# Side-chain requirements of a minibinder for ribosomal protein bL25

A protein surface that mixes hydrophobic, polar and charged groups poses an awkward chemical problem. A binder must cover the nonpolar side chains closely enough to exclude water, while compensating the neighbouring polar groups for the water they lose. The large ribosomal subunit protein bL25 from Clostridium presented such a surface, built from strands bordered by loops and helical structure.

Target sequence: MEELNLTKRIKTASHGARKVRREGKIPGVIYGKEIGNEIFTLDESALLKEISASGEHGIVKFNLDGRKGNAVIKEIQRNALGNKAIHVDFEEVAANDIMHTEVLIKIVGKGILESKGLILQTQRDLVKVSCKAKDLPKDVELDVSNGQAGTVYTFKDLKFAEGIEVLDDLSTVIGSISEEEKAKEEETE

Starting minibinder, 63 residues: NKGEINMDEADKETLKGYIRLYERNLERLERSEGKSIEEVIQIIKELKQAVEWIIDLLEEAAQ

Co-folded model of the target and the binder:
């Protein structure tokens, strides 16, 4: 996870919110116990890359003119098409603070199932966890390559590093494996 | 001298951001039980700063 470089904004004609957006940067606000209240700019491309890596509710590392820390993405304001970020809110978190967040469940081995005529029907792709901000994983892998028809995966099947606790009910279903039904290809009505 | 305020979608979202920042600090002040006078004064300074950013945005939008 790479640092987001935030540049403090000060009020001048050259640093107005409209000018910042025309230059390909996004205005934002950050707040927290240590950092207080700050307004900043950052490159839109850097933010979008981090969202792709960590999710829209993830923790980011930041460097605000030499002051480093961790923040949670509180809100991202987007244009009407959803393809451009126009403002972002960060909230500072301390590295050792316990936080509750969602982690992406990454399915591994799905192609092997399909080669056996099996299909994984998924119902969830996120799991709520509690951990220190510094220990937040990017994702958690669920290997389904050895599954068979009737196999049901639950949050109990997820393996997390030490220090990460699952907040959701462990019996919650992630997905199940079934046989592909070939009769569908012969539909005539 | 100054015209009507003219805000596009991006200006409005930025304004909403500053308002959220103001509201967060107001909540911190409302929950100031047990805080030192220095801490409370700092929160008030942060409230003032948020208002100044709102005003700056509105002045920019009137140009």
């Amino acid at each position: 996870m790479e640092e987001l470089n935030l540049t403090k904004r000060i009020k001048t004609a050259s640093h107005g919110a409209r000018k910042v957006r025309r230059e390909g940067k996004i205005p934002g606000v950050i707040y927290g116990k240590e950092i207080g209240n700050e307004i900043f700019t950052l490159d839109e491309s850097a933010l979008l890359k981090e969202i792709s890596a960590s999710g829209e509710h993830g923790i980011v590392k930041f460097n605000l003119d030499g002051r480093k820390g961790n923040a949670v993405i509180k809100e991202i304001q987007r244009n009407a098409l959803g393809n451009k970020a126009i403002h972002v809110d960060f909230e500072e978190v301390a590295a050792n603070d316990i936080m509750h967040t969602e982690v992406l469940i990454k399915i591994v081995g799905k192609g092997i199932l399909e080669s056996k005529g099996l299909i994984l029907q998924t119902q969830r792709d996120l799991v709520k966890v509690s951990c220190k901000a510094k220990d937040l994983p990017k994702d958690v892998e669920l290997d389904v390559s050895n599954g068979q028809a009737g196999t049901v995966y639950t949050f109990k099947d997820l393996k997390f590093a030490e220090g990460i606790e699952v907040l959701d009910d462990l019996s919650t279903v992630i997905g199940s494996i079934s046989e592909e039904e070939k009769a569908k290809e012969e539909e005539t009505e | 001298n100054k015209g009507e305020i003219n805000m596009d979608e991006a200006d409005k979202e930025t304004l909403k951001g500053y308002i959220r920042l103001y509201e967060r600090n107001l909540e911190r002040l409302e929950r100031s039980e047990g805080k030192s006078i220095e801490e409370v004064i700092q929160i008030i300074k942060e409230l003032k700063q948020a208002v100044e950013w709102i005003i700056d945005l509105l002045e920019e939008a009137a140009q």

All structures and binding effects described here were computed, not measured. A script chose each swap, and the resulting variant was compared with the template, meaning the best design up to that point.

## Helix 2 and the target loop around K11

In essence, E60L pushed predicted binding upward, and the variant became the template. The starting design could not be placed on the target with confidence, whereas the variant adopted a defined pose in which L60, near the end of binder helix 2, grazed target T12, A13 and G16. Leucine may have suited this margin because it costs less to desolvate than glutamate, although such light contact did not fully explain the gain.

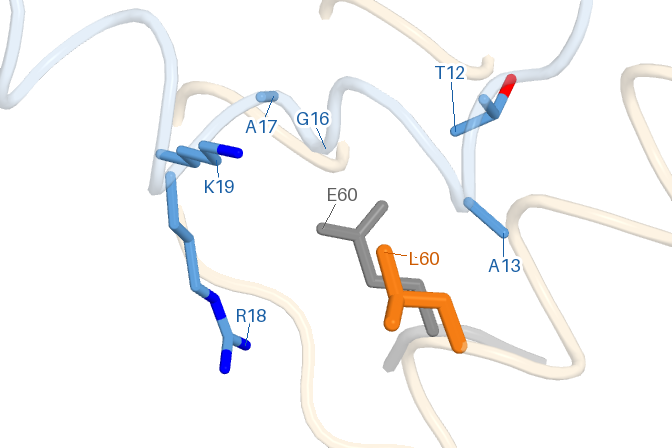
The E60L swap beside target T12, A13 and G16, with the old side chain in gray, the new one in orange and target residues in blue. Here and below, any dashes link polar atoms that lie close in one sampled model; the text counts only contacts that most of the models share.

The model indicated that W53F weakened the interface, so tryptophan was retained. On helix 2, binder W53 had rested against target N37, E38 and I39 and formed a hydrogen bond to the backbone of target I10. With phenylalanine, no reliable pose emerged. The smaller ring offers less surface and has no hydrogen-bond donor, and either deficit could have mattered.

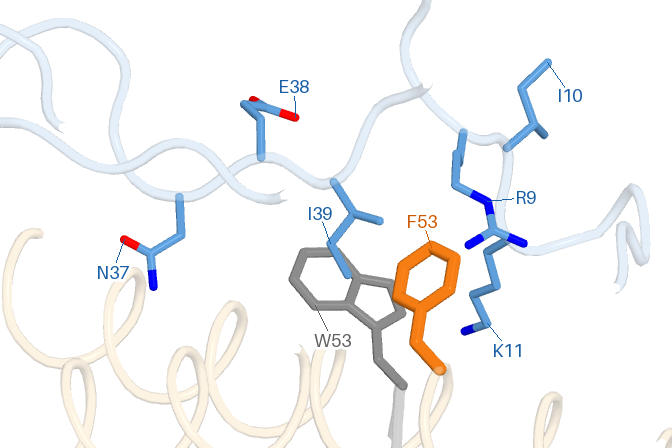
The W53F swap with target I10, N37, E38 and I39.

## Charged positions on the two helices

The R20V variant was dropped, as it was predicted to bind far worse. From helix 1, binder R20 had formed salt bridges with target E75 and D89, acidic residues on the strands. Valine has neither the charge nor the reach to engage them, and the binder's placement became uncertain, suggesting that this pairing helped to orient the helix.

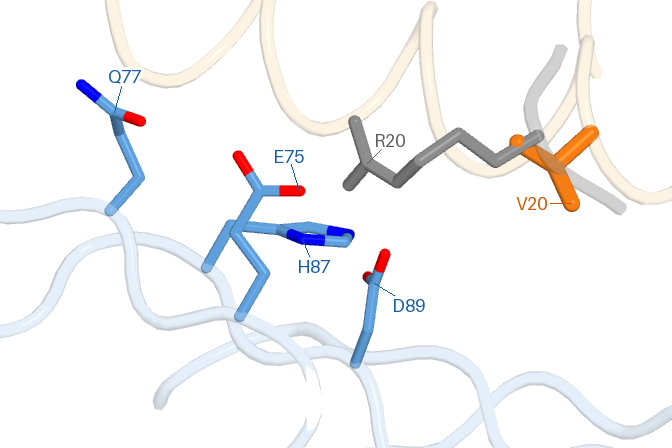
The R20V swap with target E75, Q77, H87 and D89.

With D56Y, the binder's modelled hold on the target became looser, and the template stood. Binder D56, on helix 2, had only brushed target K11 and T12, yet the tyrosine variant lacked a dependable pose. Crowding of the loop or loss of a negative charge near the lysine was conceivable, but the contacts established neither.

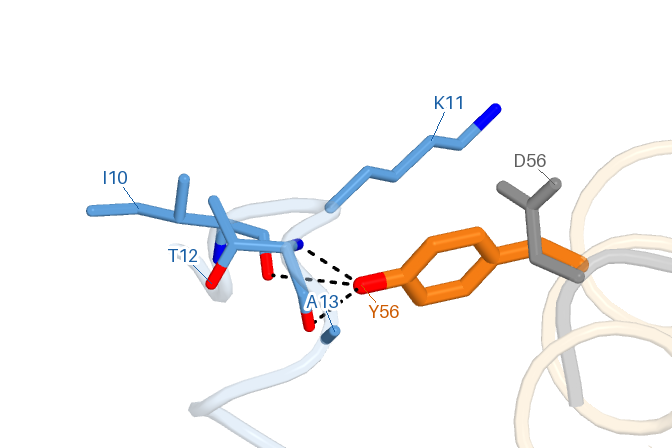
The D56Y swap beside target I10, K11, T12 and A13.

## Helix 1 across the target strands

The Y18L swap moved predicted binding downward and was not kept. Binder Y18, on helix 1, had lain against target V29 and I39 while hydrogen-bonding to target T12. Leucine preserved hydrophobic character but gave no well-defined complex. The site probably favored a side chain able both to cover the nonpolar strand residues and to reach a polar partner beyond them.

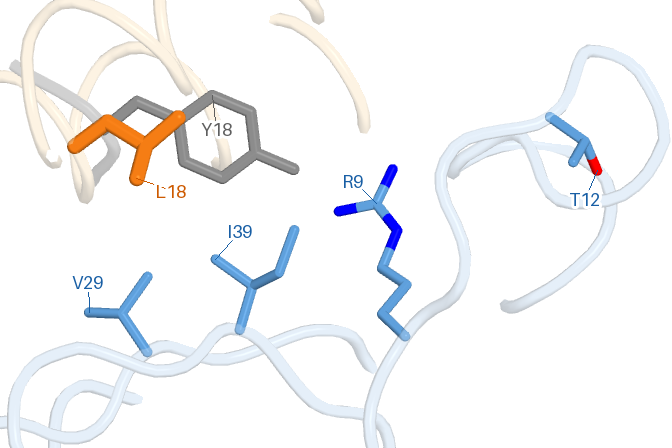
The Y18L swap among target R9, T12, V29 and I39.

According to the model, E13A left the strength of the interface about the same, and the template kept its glutamate. Either side chain at this helix 1 position sat against target Q77 and I86, implying that the carboxylate added little. Elsewhere, binder T14 gained packing against target H87, and binder R20 gained packing against target E75 and a hydrogen bond to target Q77. Binder L21, however, lost contact with target V29.

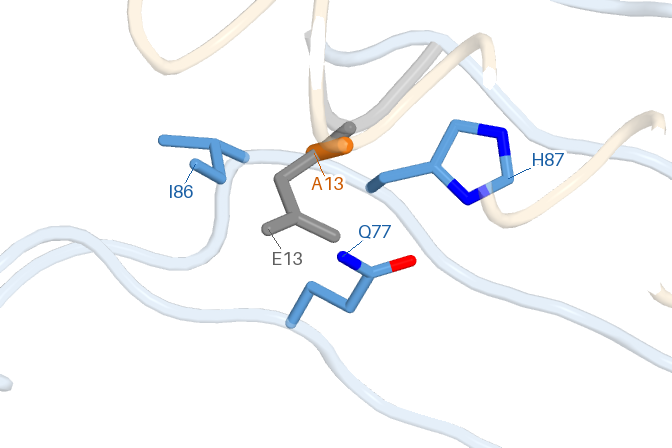
The E13A swap with target Q77, I86 and H87.

The L21F variant was discarded, its computed binding being far poorer. Binder L21, on helix 1, had nestled among target V29, Y31 and N37, whereas the phenylalanine variant could not be positioned reliably. Since both residues are hydrophobic, shape was the likelier cause: a rigid, wider ring may not have fitted the space occupied by leucine.

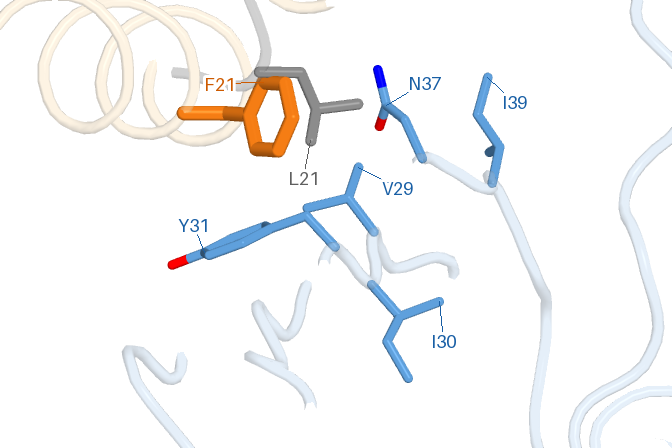
The L21F swap among target V29, Y31, N37 and I39.

The effect of N25L was a looser predicted hold, so asparagine stayed. Binder N25, further along helix 1, had made a hydrogen bond to target N37. A leucine side chain cannot reproduce the bonding of an amide, which may explain why the variant had no convincing binding mode despite the similar size of the two residues.

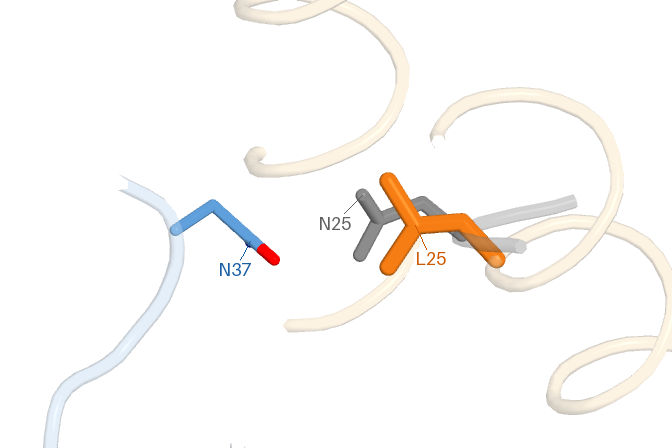
The N25L swap beside target N37.

T14S drove predicted binding sharply upward, and this variant, which also carried E60L, became the template. On helix 1, threonine had made only glancing contact with target A17, P27 and H87, whereas serine formed a hydrogen bond to target R9. Binder D11 gained packing against target A13 and a hydrogen bond to the backbone of target S14, and binder E13 came against target H87. In exchange, binder D8 and D11 lost their salt bridges to target R18, and binder A10 left target R21. Removing threonine's methyl group may have freed the hydroxyl to meet the arginine and let this end of the helix settle differently.

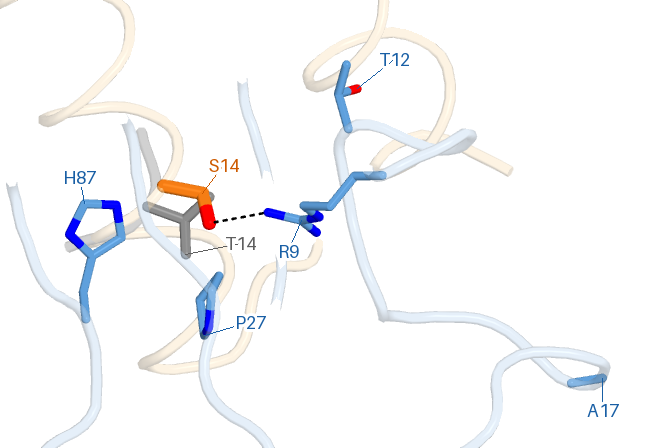
The T14S swap with target R9, A17, P27 and H87.

## Helix 2 along target N37 and T12

The model reported a weaker interface for W53Y, and the swap was rejected. In the current template, binder W53 lay against target T12, N37, E38 and I39. Tyrosine kept the packing with I39 and hydrogen-bonded to the backbone of target N37, to which binder Q49 also gained a hydrogen bond. These polar additions apparently did not repay the lost packing. Taken with W53F, the result pointed to the breadth of the indole ring as its main asset.

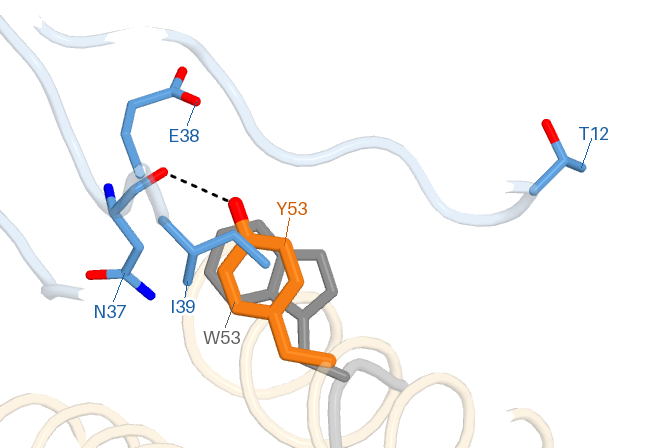
The W53Y swap with target T12, N37, E38 and I39.

The E46H variant was set aside because it was expected to bind less well. Binder E46, on helix 2, had contacted target G36 and used its backbone to hydrogen-bond to target N37. Histidine preserved both interactions and added packing against N37, so the local contacts did not explain the decline. Binder Y18 did lose its hydrogen bond to target R9, hinting at a cost elsewhere in the interface.

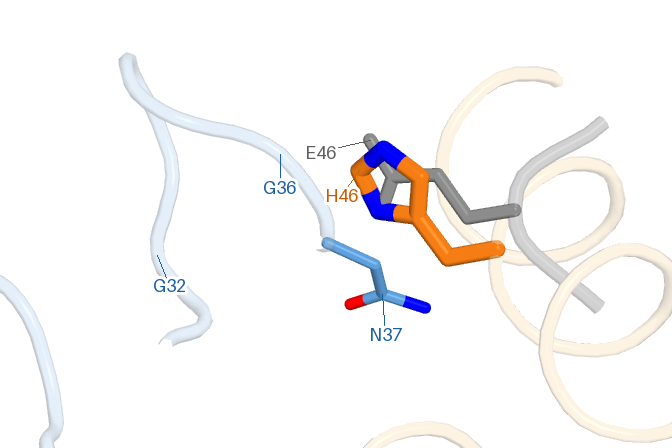
The E46H swap beside target G32, G36 and N37.

After L57K, the computed hold on the target was much looser, and leucine was retained. Binder L57, on helix 2, had engaged target T12 through both packing and a backbone hydrogen bond, while lysine scarcely reached it. Binder D11 also lost its contacts with target A13 and S14, and binder S14 lost its hydrogen bond to target R9. A charged side chain that prefers solvent may have disturbed the seating of both helices against this part of the target.

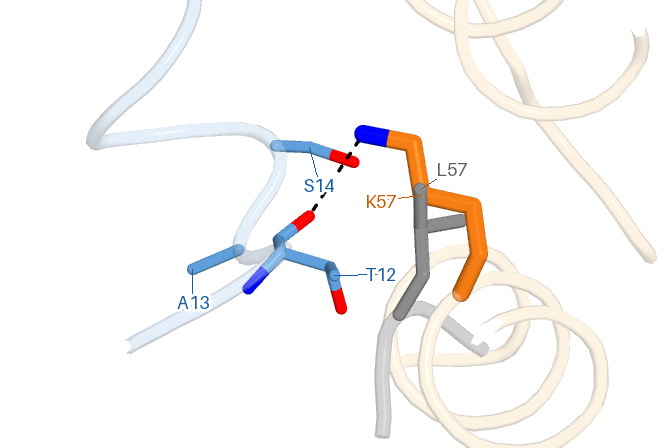
The L57K swap beside target T12, A13 and S14.

## Helix 1 and its preceding loop

D8A sent predicted binding steeply downward and was not adopted. Binder D8, in the loop before helix 1, had only skimmed target S14, and alanine made no persistent target contact, although binder R20 gained a salt bridge with target E75. These changes did not account for so large a loss. Aspartate often stabilizes the start of a helix, but that role remained conjecture here.

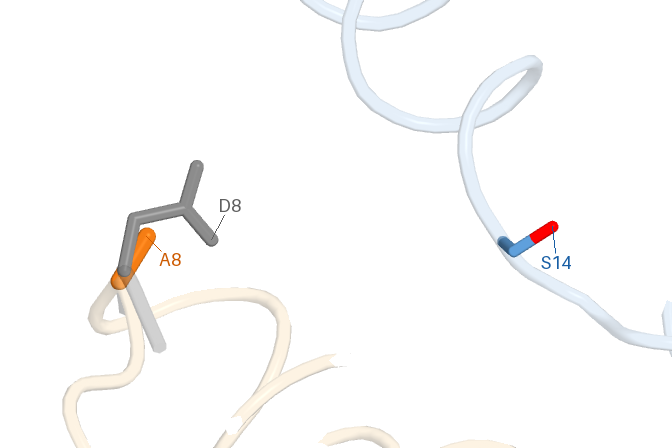
The D8A swap near target S14.

In the model, Y18I weakened the interface, leaving the template unchanged. Binder Y18 had hydrogen-bonded to target R9 and the backbone of target T12 while covering target T12, V29 and I39. Isoleucine retained only the contact with I39, and the binder shifted. Binder E9 gained packing against target N79 and a hydrogen bond to the backbone of target A80, and binder A10 met target R21. Meanwhile, binder D11 parted from target A13 and S14, and binder E46 from target G36. As with leucine, an aliphatic side chain seemed unable to replace tyrosine's combination of ring and hydroxyl.

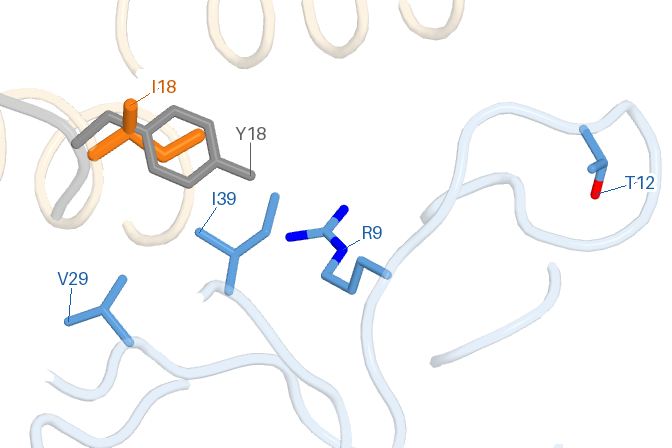
The Y18I swap among target R9, T12, V29 and I39.

The A10Y variant was kept, as it was predicted to bind better. Near the start of helix 1, alanine had contacted only target P27, whereas tyrosine extended across target R21, P27 and I86. The ring probably filled unused space, offering a flat face suited to proline, isoleucine and the long side chain of arginine.

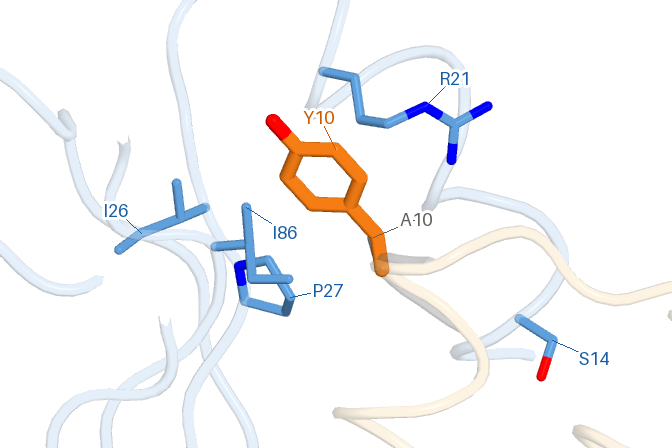
The A10Y swap with target R21, P27 and I86.

## The assembled interface

The best design was A10Y/T14S/E60L, which had a confidently modelled interface and was predicted to bind far better than the starting minibinder.

Final sequence: NKGEINMDEYDKESLKGYIRLYERNLERLERSEGKSIEEVIQIIKELKQAVEWIIDLLELAAQ

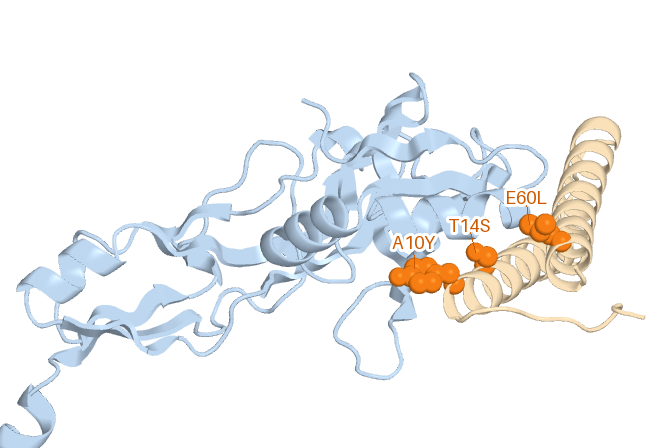
The whole final complex, with the target in pale blue, the binder in pale orange and the side chains changed by A10Y/T14S/E60L as orange spheres.

On binder helix 1, the predictions favored tyrosine at position 10 to span target R21, P27 and I86, and serine at 14 to bond with target R9. They also favored tyrosine at 18 and leucine at 21 over the hydrophobic strand surface around target V29. Binder R20 supplied a long, positive side chain for target D89, and binder N25 an amide for target N37. Position 13 accepted either glutamate or alanine.

On helix 2, the preferred residues were glutamate at 46, a broad tryptophan ring at 53 against target N37, E38 and I39, and leucine at both 57 and 60, although L57 was not among the final design's direct contacts. In the binder's loop, aspartate was favored at position 8, where it formed a salt bridge with target R21 in the final complex.

The predictions argued most strongly against alanine at binder position 8, valine at 20, a bulky ring at 21 and a positive charge at 57. They also disfavored aliphatic replacements at 18 and 25, histidine at 46, smaller rings at 53 and tyrosine at 56. Added bulk or hydrophobicity was thus no general remedy, and modelled binding appeared to depend on matching each side chain's shape and polar groups to its own patch of the target.